Engineer: The target is a LysR family transcriptional regulator from Pseudomonas aeruginosa: MKTLGFSDDFDLYISVALTGSFSETGRVFEMPASSVMRRINNLEEKLETRLINRSTKKLVLTETGALFLKHARKISENINQARNEIKEHTSSAVGINLANK

The starting binder is a nanobody, numbered sequentially rather than by an antibody scheme: QVQLQESGGGLVQPGGSLRLSCAASGRIPDDYISSWFRQAPGKEREFVAVASGSGRDKFYADSVQGRFTVSRDDAKNTVYLQMNSLKPEDTAVYYCAIRQDVLSLDGDRYWGQGTQVTVSS

Predicted complex (target, then binder):
């Protein structure tokens, strides 16, 4: 996965929200906390809004950040659902391989 | 105020499995975020895993990805950490923690007392 843009940034953002920590998210994605923060900055640039307020050591979601979190979780769930449906379809087609394989 | 008690730790050989439990009691929020941390002697506490209130969103530290799985039983207010393919490096005191509010990223965490896991041949 090289430069797909948004998809990796969704999971990164969700992890920051759930962990409450750039550092803990860095452990999830095998990157330094500074790299996590840079990826979030890039996401905010693409969305043209702040998602996380970083005024102190404490991190707080903005109103837009809470809205984006709601959608990011749904998008991630939909991606997983699509993967599962493809898996189930492939399993149902054992012995009769459809065009996808 | 929520109270947490971990259990299920013990001594296991490399390659073995353990399941840790974290029982929550007291005032348990509906949409809490559960986490597992571990601390080896002389080291800082490190993140292991986090799961959303529904349990659908789960994230793992890279060092345990594919080997550890979180789950929960809402009827028992219990969170589990299934640990497979254990390595000596996994030796630590394991702590569960609960955060009540996903929208406040710096919300206070409530911590359990910890359970010892020792992986040794």
């Amino acid at each position: 996965m090289k430069t797909l843009g948004f998809s990796d940034d969704f999971d990164l953002y969700i992890s920051v929200a759930l962990t409450g920590s750039f550092s803990e998210t860095g452990r999830v994605f095998e990157m330094p906390a500074s790299s996590v923060m840079r990826r979030i900055n890039n996401l905010e640039e693409k969305l043209e809004t702040r998602l996380i307020n970083r005024s102190t050591k404490k991190l707080v979601l903005t109103e837009t950040g809470a809205l984006f979190l709601k959608h990011a979780r749904k998008i991630s769930e939909n991606i997983n659902q699509a993967r599962n449906e493809i898996k189930e379809h492939t399993s149902s087609a054992v012995g009769i391989n459809l065009a996808n394989k | 105020q929520v109270q947490l008690q971990e259990s299920g730790g013990g001594l296991v050989q490399p390659g073995g499995s353990l399941r840790l439990s974290c029982a929550a009691s007291g005032r348990i929020p509906d949409d809490y975020i559960s986490s597992w941390f571990r601390q080896a002697p002389g080291k800082e506490r490190e993140f292991v895993a986090v799961a959303s209130g529904s349990g659908r969103d789960k994230f793992y530290a890279d060092s345990v990805q594919g080997r550890f799985t979180v789950s929960r039983d809402d009827a028992k207010n219990t969170v589990y950490l299934q640990m497979n393919s254990l390595k000596p490096e996994d030796t630590a005191v394991y702590y569960c923690a609960i955060r009540q509010d996903v929208l406040s990223l710096d919300g206070d965490r409530y911590w359990g007392q910890g359970t010892q896991v020792t992986v040794s041949s």

Where do they meet?

Analyst: On a mostly helical surface that includes the target's Ile14, Leu18 and Arg73, and along its strand at Leu59 to Leu61. Every structure and binding verdict here is computed, not measured. Substitutions are always in the binder, and the residues they touch are the target's.

Engineer: Take Asp57 to Phe in CDR2, with Leu105 to Ile and Asp106 to Glu in CDR3. Asp57 touches Ile14 and pairs with Arg73, while the other two hydrogen-bond to Leu59's backbone. Would this design improve our hit?

Analyst: No, a large predicted setback, with no reliable pose. Losing the charge pair may matter, but the substitutions can't be separated.

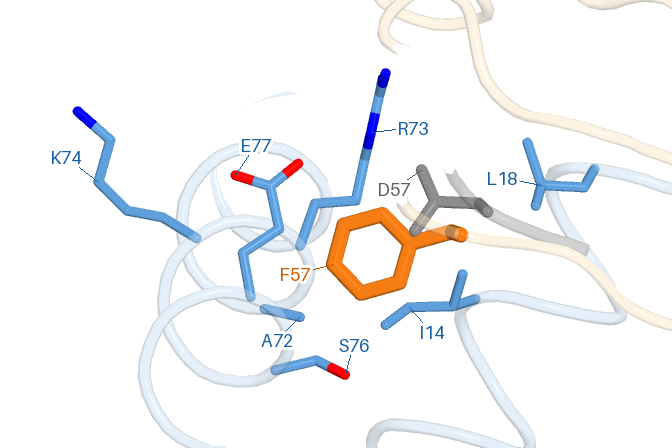
Asp57 to Phe near Ile14 and Arg73, with the old side chain gray, the new one orange and target residues blue. These views use one predicted model apiece and draw its polar contacts as dashes; some don't hold up in repeat predictions, and the text doesn't count them.

Engineer: Is Ser52 to Tyr with Arg109 to His predicted to be an improvement? Ser52 in CDR2 touches Leu18, and Arg109 in CDR3 bonds to Thr19's backbone and pairs with Glu24.

Analyst: No, a big step backward, and the placement is uncertain. Tyrosine may crowd Leu18, or histidine may fall short of Glu24.

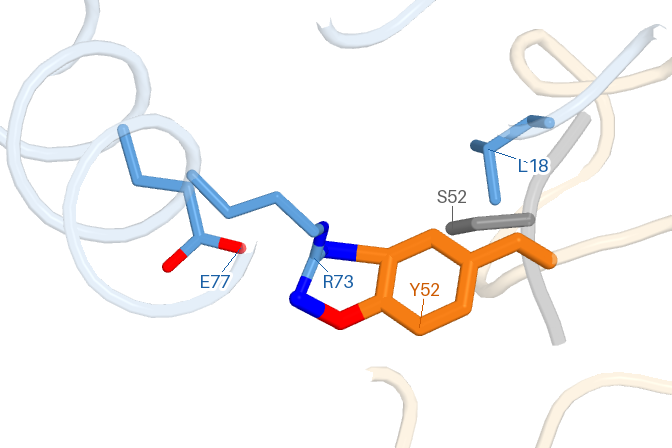
Ser52 to Tyr near Leu18, Arg73 and Glu77.

Engineer: At those same contacts, does Ser52 to Asn with Arg109 to Lys enhance binding?

Analyst: No, it sharply reduces predicted binding, leaving no dependable pose. Keeping the positive charge isn't enough for this pair.

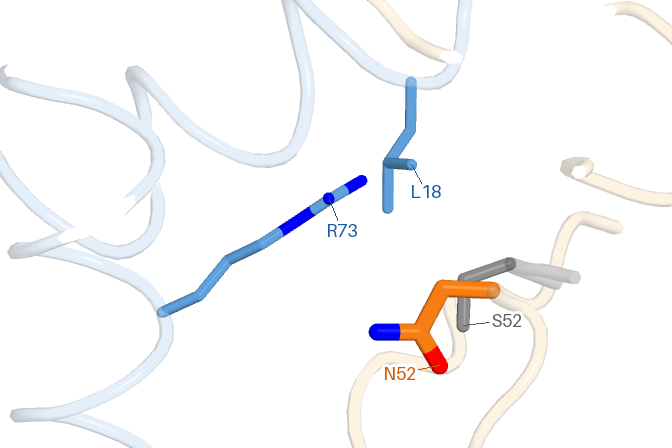
Ser52 to Asn near Leu18 and Arg73.

Engineer: Does Asp57 to Asn alone, at Ile14 and Arg73, leave the target bound more firmly?

Analyst: No, far less firmly in the prediction, which finds no convincing pose. Asparagine is similar in size but neutral, suggesting that charge near Arg73 matters.

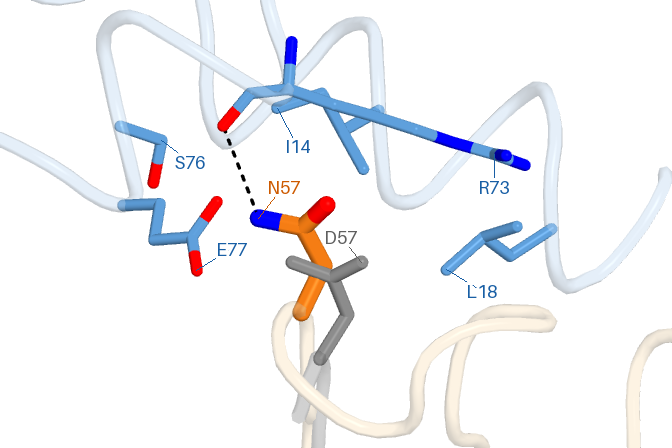
Asp57 to Asn near Ile14, Arg73 and Ser76.

Engineer: Phe59 in CDR2 rests against Asp11, Ile14, Ser15, Leu18, Val28 and Phe29. Arg99 in CDR3 bonds to the backbone of Ala17 and Leu18. Good or bad: Phe59 to Leu with Arg99 to Ser?

Analyst: Predicted to be very bad, with the docking unresolved. Both side chains shrink, so either could lose its reach.

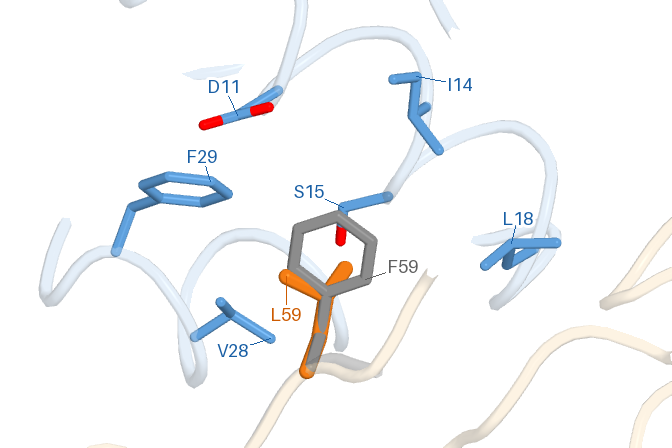
Phe59 to Leu, laid onto the parent's pose, near Ile14, Leu18 and Phe29.

Engineer: Arg56 in CDR2 pairs with Glu77. In CDR3, Val102 grazes Ala17, Leu61 and Leu69, and Leu105 nestles against Ala17, Ile52, Leu59 and Leu61. Do Arg56 to Gly, Val102 to Thr and Leu105 to Ala together bind more strongly?

Analyst: No, they are expected to bind far more weakly, with no trustworthy pose. Alanine may underfill that hydrophobic patch, though it isn't tested alone.

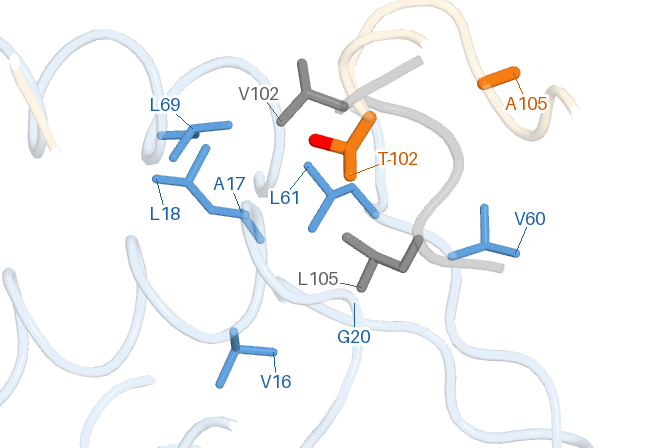
Leu105 to Ala and Val102 to Thr, laid onto the parent's pose, near Ala17, Leu61 and Leu69.

Engineer: Would Ser52 to Thr, beside Leu18, with Asp106 to Ser, at Lys58 and Leu59, improve our hit?

Analyst: No, a major predicted setback, without a settled pose. Threonine's branch or the loss of an acid near Lys58 could be responsible.

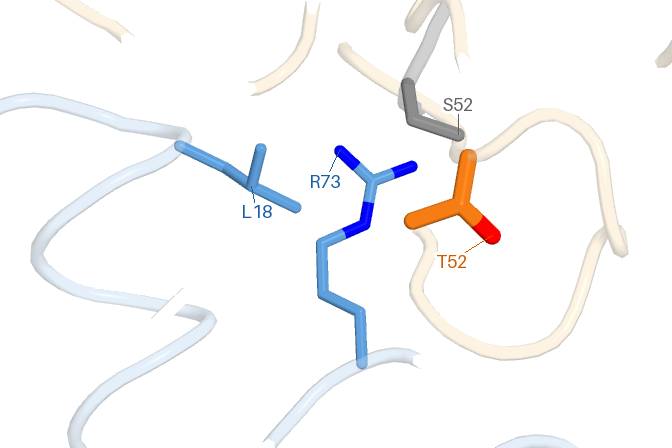
Ser52 to Thr near Leu18 and Arg73.

Engineer: Pro29 in CDR1 has no steady target contact. Is Pro29 to Ser predicted to improve on the parent sequence?

Analyst: Yes, by a wide margin, and this design becomes the parent sequence. Serine makes no lasting contact either, so its contacts don't explain the gain. Removing proline's constraint may let the loop settle differently.

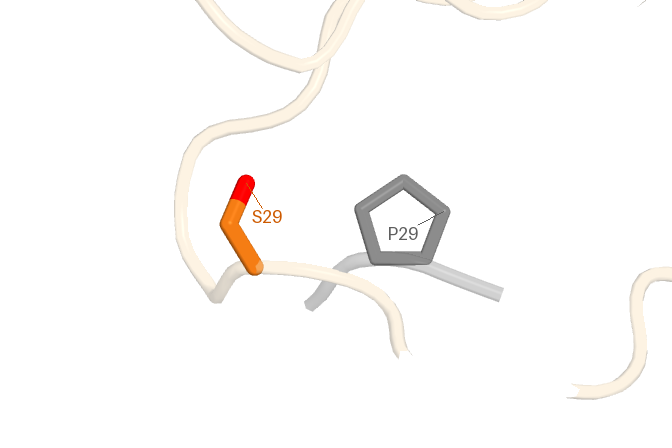
Pro29 to Ser, with no target residue close enough to draw.

Engineer: Does Phe59 to Val, in the patch around Ile14, Leu18 and Phe29, enhance binding?

Analyst: No, predicted binding drops steeply and the pose is unreliable. Valine probably cannot cover what the aromatic ring does.

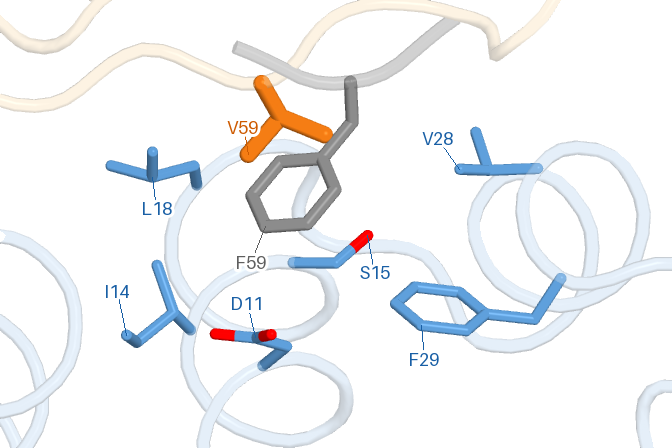
Phe59 to Val near Ile14, Leu18, Val28 and Phe29.

Engineer: Does Arg99 to Lys, at the backbone of Ala17 and Leu18, hold the target more firmly?

Analyst: No, much less firmly as modelled, with no clear placement. The charge survives, so arginine's reach and branched hydrogen-bonding group probably matter.

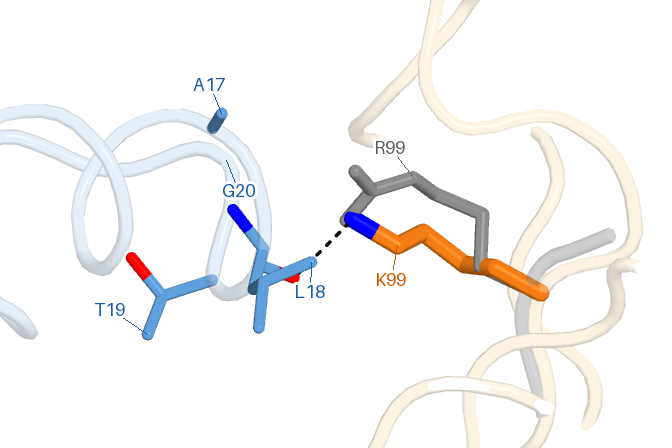
Arg99 to Lys near Ala17, Leu18 and Thr19.

Engineer: Val102 still grazes Ala17, Leu61 and Leu69, while Arg109 now bonds only to Thr19's backbone. Good or bad: Val102 to Gly with Arg109 to Tyr?

Analyst: Neither, in the prediction, so the parent sequence stays. Glycine loses contact and tyrosine just brushes Thr19. The binder's Asp101 gains a salt bridge with Arg73, perhaps offsetting lost packing against the target's Gly20, Ile52 and Ala66.

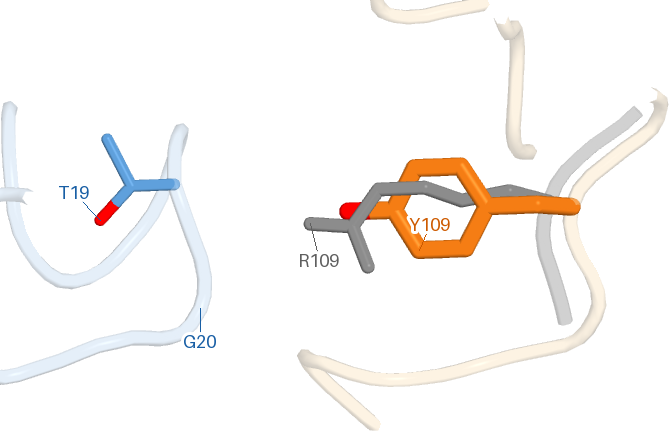
Arg109 to Tyr near Thr19 and Gly20.

Engineer: Asp57 pairs with Arg73, and Asp106 lies against Lys58 and bonds to Leu59. Does Asp57 to Thr with Asp106 to Thr bind more strongly?

Analyst: No, far more weakly by prediction, with no credible pose. Each removes an acid beside a basic target residue, so either may contribute.

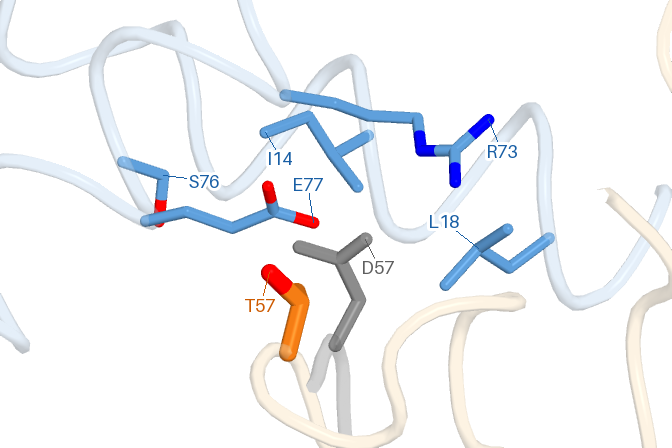
Asp57 to Thr near Ile14, Arg73 and Ser76.

Engineer: Would Leu105 to Thr with Asp106 to Leu, both bonded to Leu59's backbone, improve our hit?

Analyst: No, a large computed setback, and the docking is uncertain. The pair plausibly mismatches the surface, putting a polar group on the hydrophobic patch and a greasy one beside Lys58.

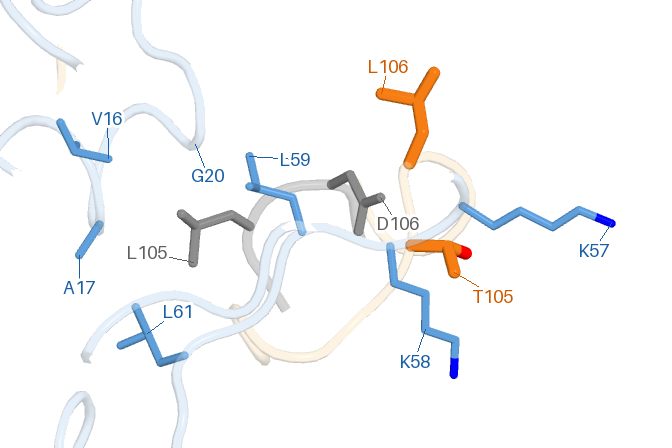
Leu105 to Thr and Asp106 to Leu, laid onto the parent's pose, near Lys58, Leu59 and Leu61.

Engineer: With Ser29 in the binder, Asp57 still meets Ile14 and Arg73. Is Asp57 to Asn predicted to be an improvement here?

Analyst: No, a long step backward, again without a reliable pose. This parent sequence also seems to need the charge.

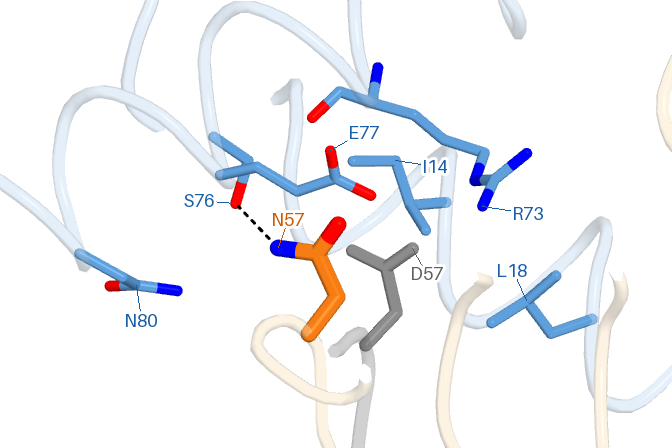
Asp57 to Asn near Ile14, Arg73 and Glu77.

Engineer: Asp31 in CDR1 now pairs with Arg73 too. Does Asp31 to Ala enhance binding?

Analyst: No, it greatly reduces predicted binding, and no pose is convincing. Alanine cannot form that salt bridge, which suggests Arg73 favors several nearby acids.

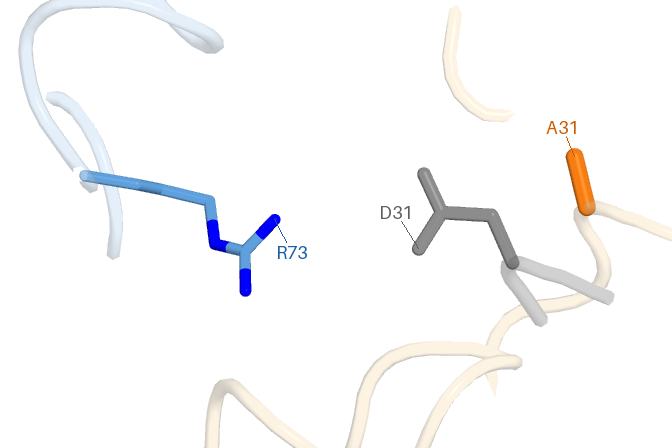
Asp31 to Ala near Arg73.

Engineer: In CDR3, Leu103 touches Leu61 and Ala66, with a backbone bond to Leu61, and Ser104 skims Leu59 and Val60. Does Leu103 to Glu with Ser104 to Glu hold the target more firmly?

Analyst: Yes, more firmly as modelled, giving a new parent sequence. The contacts are essentially unchanged, as backbone bonds can survive a side-chain swap. Extra negative charge near Lys58 might help, but neither substitution is isolated.

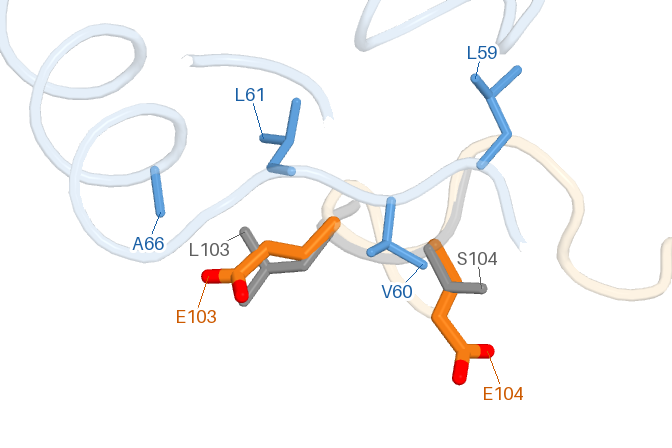
Leu103 to Glu and Ser104 to Glu near Leu59, Val60, Leu61 and Ala66.

Engineer: In CDR2, Ser52 touches Leu18, Gly55 has no steady contact, and Arg56 pairs with Glu77. Good or bad: Ser52 to Asp, Gly55 to Met and Arg56 to Ile?

Analyst: Good, by prediction, and all three carry forward. Asp52 keeps Leu18 and pairs with Arg73, while the binder's Asp57 switches from Arg73 to a hydrogen bond with Ser76. Ile56 leans on Glu77, and Met55 makes no lasting contact. The new charge pair may help, though the credit belongs to the set.

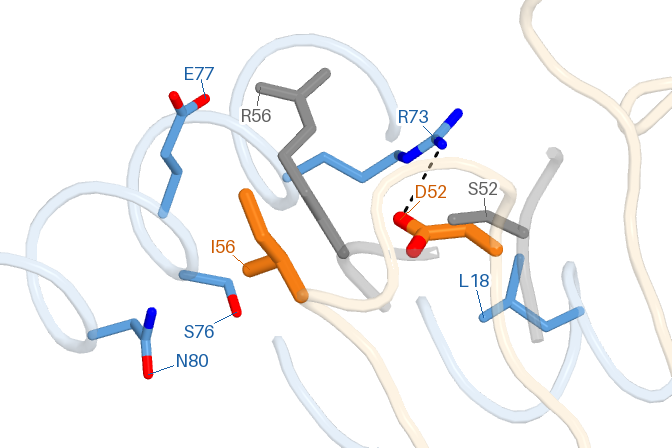
Ser52 to Asp and Arg56 to Ile near Leu18, Arg73 and Glu77.

Engineer: Ile33 in CDR1 touches Leu18, Ile56 touches Glu77, and Asp106 meets Lys58 and Leu59. Do Ile33 to Asn, Ile56 to Phe and Asp106 to Ser together bind more strongly?

Analyst: No, predicted binding is far weaker. Asn33 and Phe56 keep those partners, and Ser106 keeps its hydrogen bonds but loses the packing. The binder's Asp31 loses Arg73, Asp57 trades Ser76 for Arg73, Val102 leaves Ala17, and Arg109 regains Glu24. No single cause stands out.

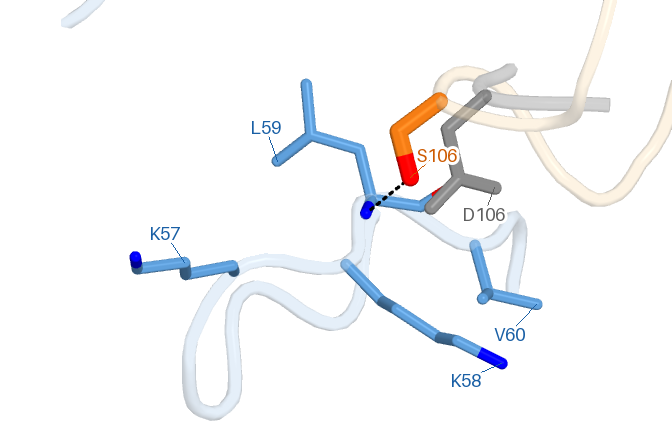
Asp106 to Ser near Lys58, Leu59 and Val60.

Engineer: Phe59 covers the patch around Ile14 and Leu18, and Leu105 now extends from Val16 and Gly20 to the strand. Would Phe59 to Val with Leu105 to Ile improve our hit?

Analyst: No, a large predicted setback. Val59 reaches only Ser15, Thr19 and Val28, and Ile105 loses Val16 and Gly20. The binder's Phe37, Phe47 and Asp52 also shed contacts, suggesting a generally looser fit.

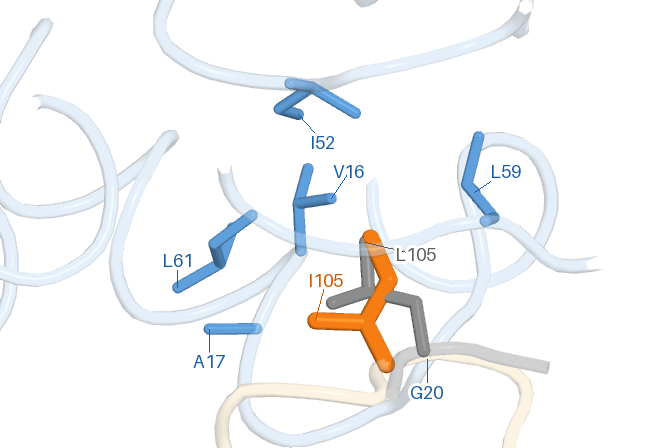
Leu105 to Ile near Val16, Ala17, Gly20 and Leu59.

Engineer: Which design comes out best?

Analyst: The one with Ser29, Asp52, Met55, Ile56, Glu103 and Glu104. It has a confident modelled interface, where Glu104 now pairs with Lys58, and far better predicted binding than the start: QVQLQESGGGLVQPGGSLRLSCAASGRISDDYISSWFRQAPGKEREFVAVADGSMIDKFYADSVQGRFTVSRDDAKNTVYLQMNSLKPEDTAVYYCAIRQDVEELDGDRYWGQGTQVTVSS

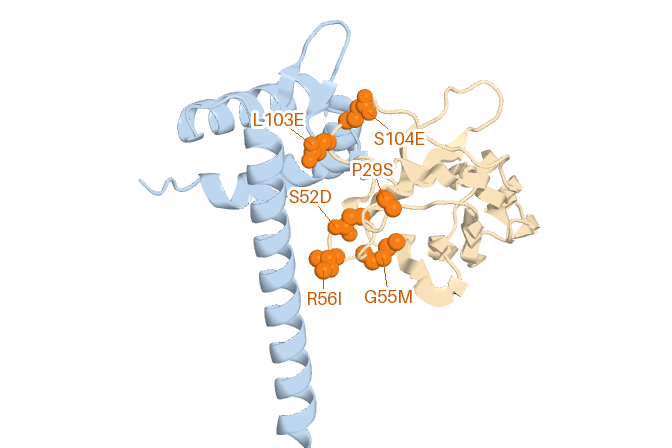
The whole final complex, with the target pale blue, the binder pale orange and the changed side chains as orange spheres.

Engineer: So what does this target want from a binder?

Analyst: The predictions favor the binder's aromatic Phe59 on the patch around Ile14 and Leu18, and Arg99 bonding to the backbone of Ala17 and Leu18. They favor acids facing Arg73, with Asp31, Asp52 and Asp57 in that neighborhood, and serine over proline at binder position 29. Along the target's strand, they favor backbone bonds from Glu103, Leu105 and Asp106, with leucine filling the hydrophobic patch and acids near Lys58, although that evidence comes from combined substitutions. The binder's Val102 and Arg109 look more negotiable. Avoid shrinking Phe59, neutralizing Asp31 or Asp57, or treating lysine as a stand-in for Arg99.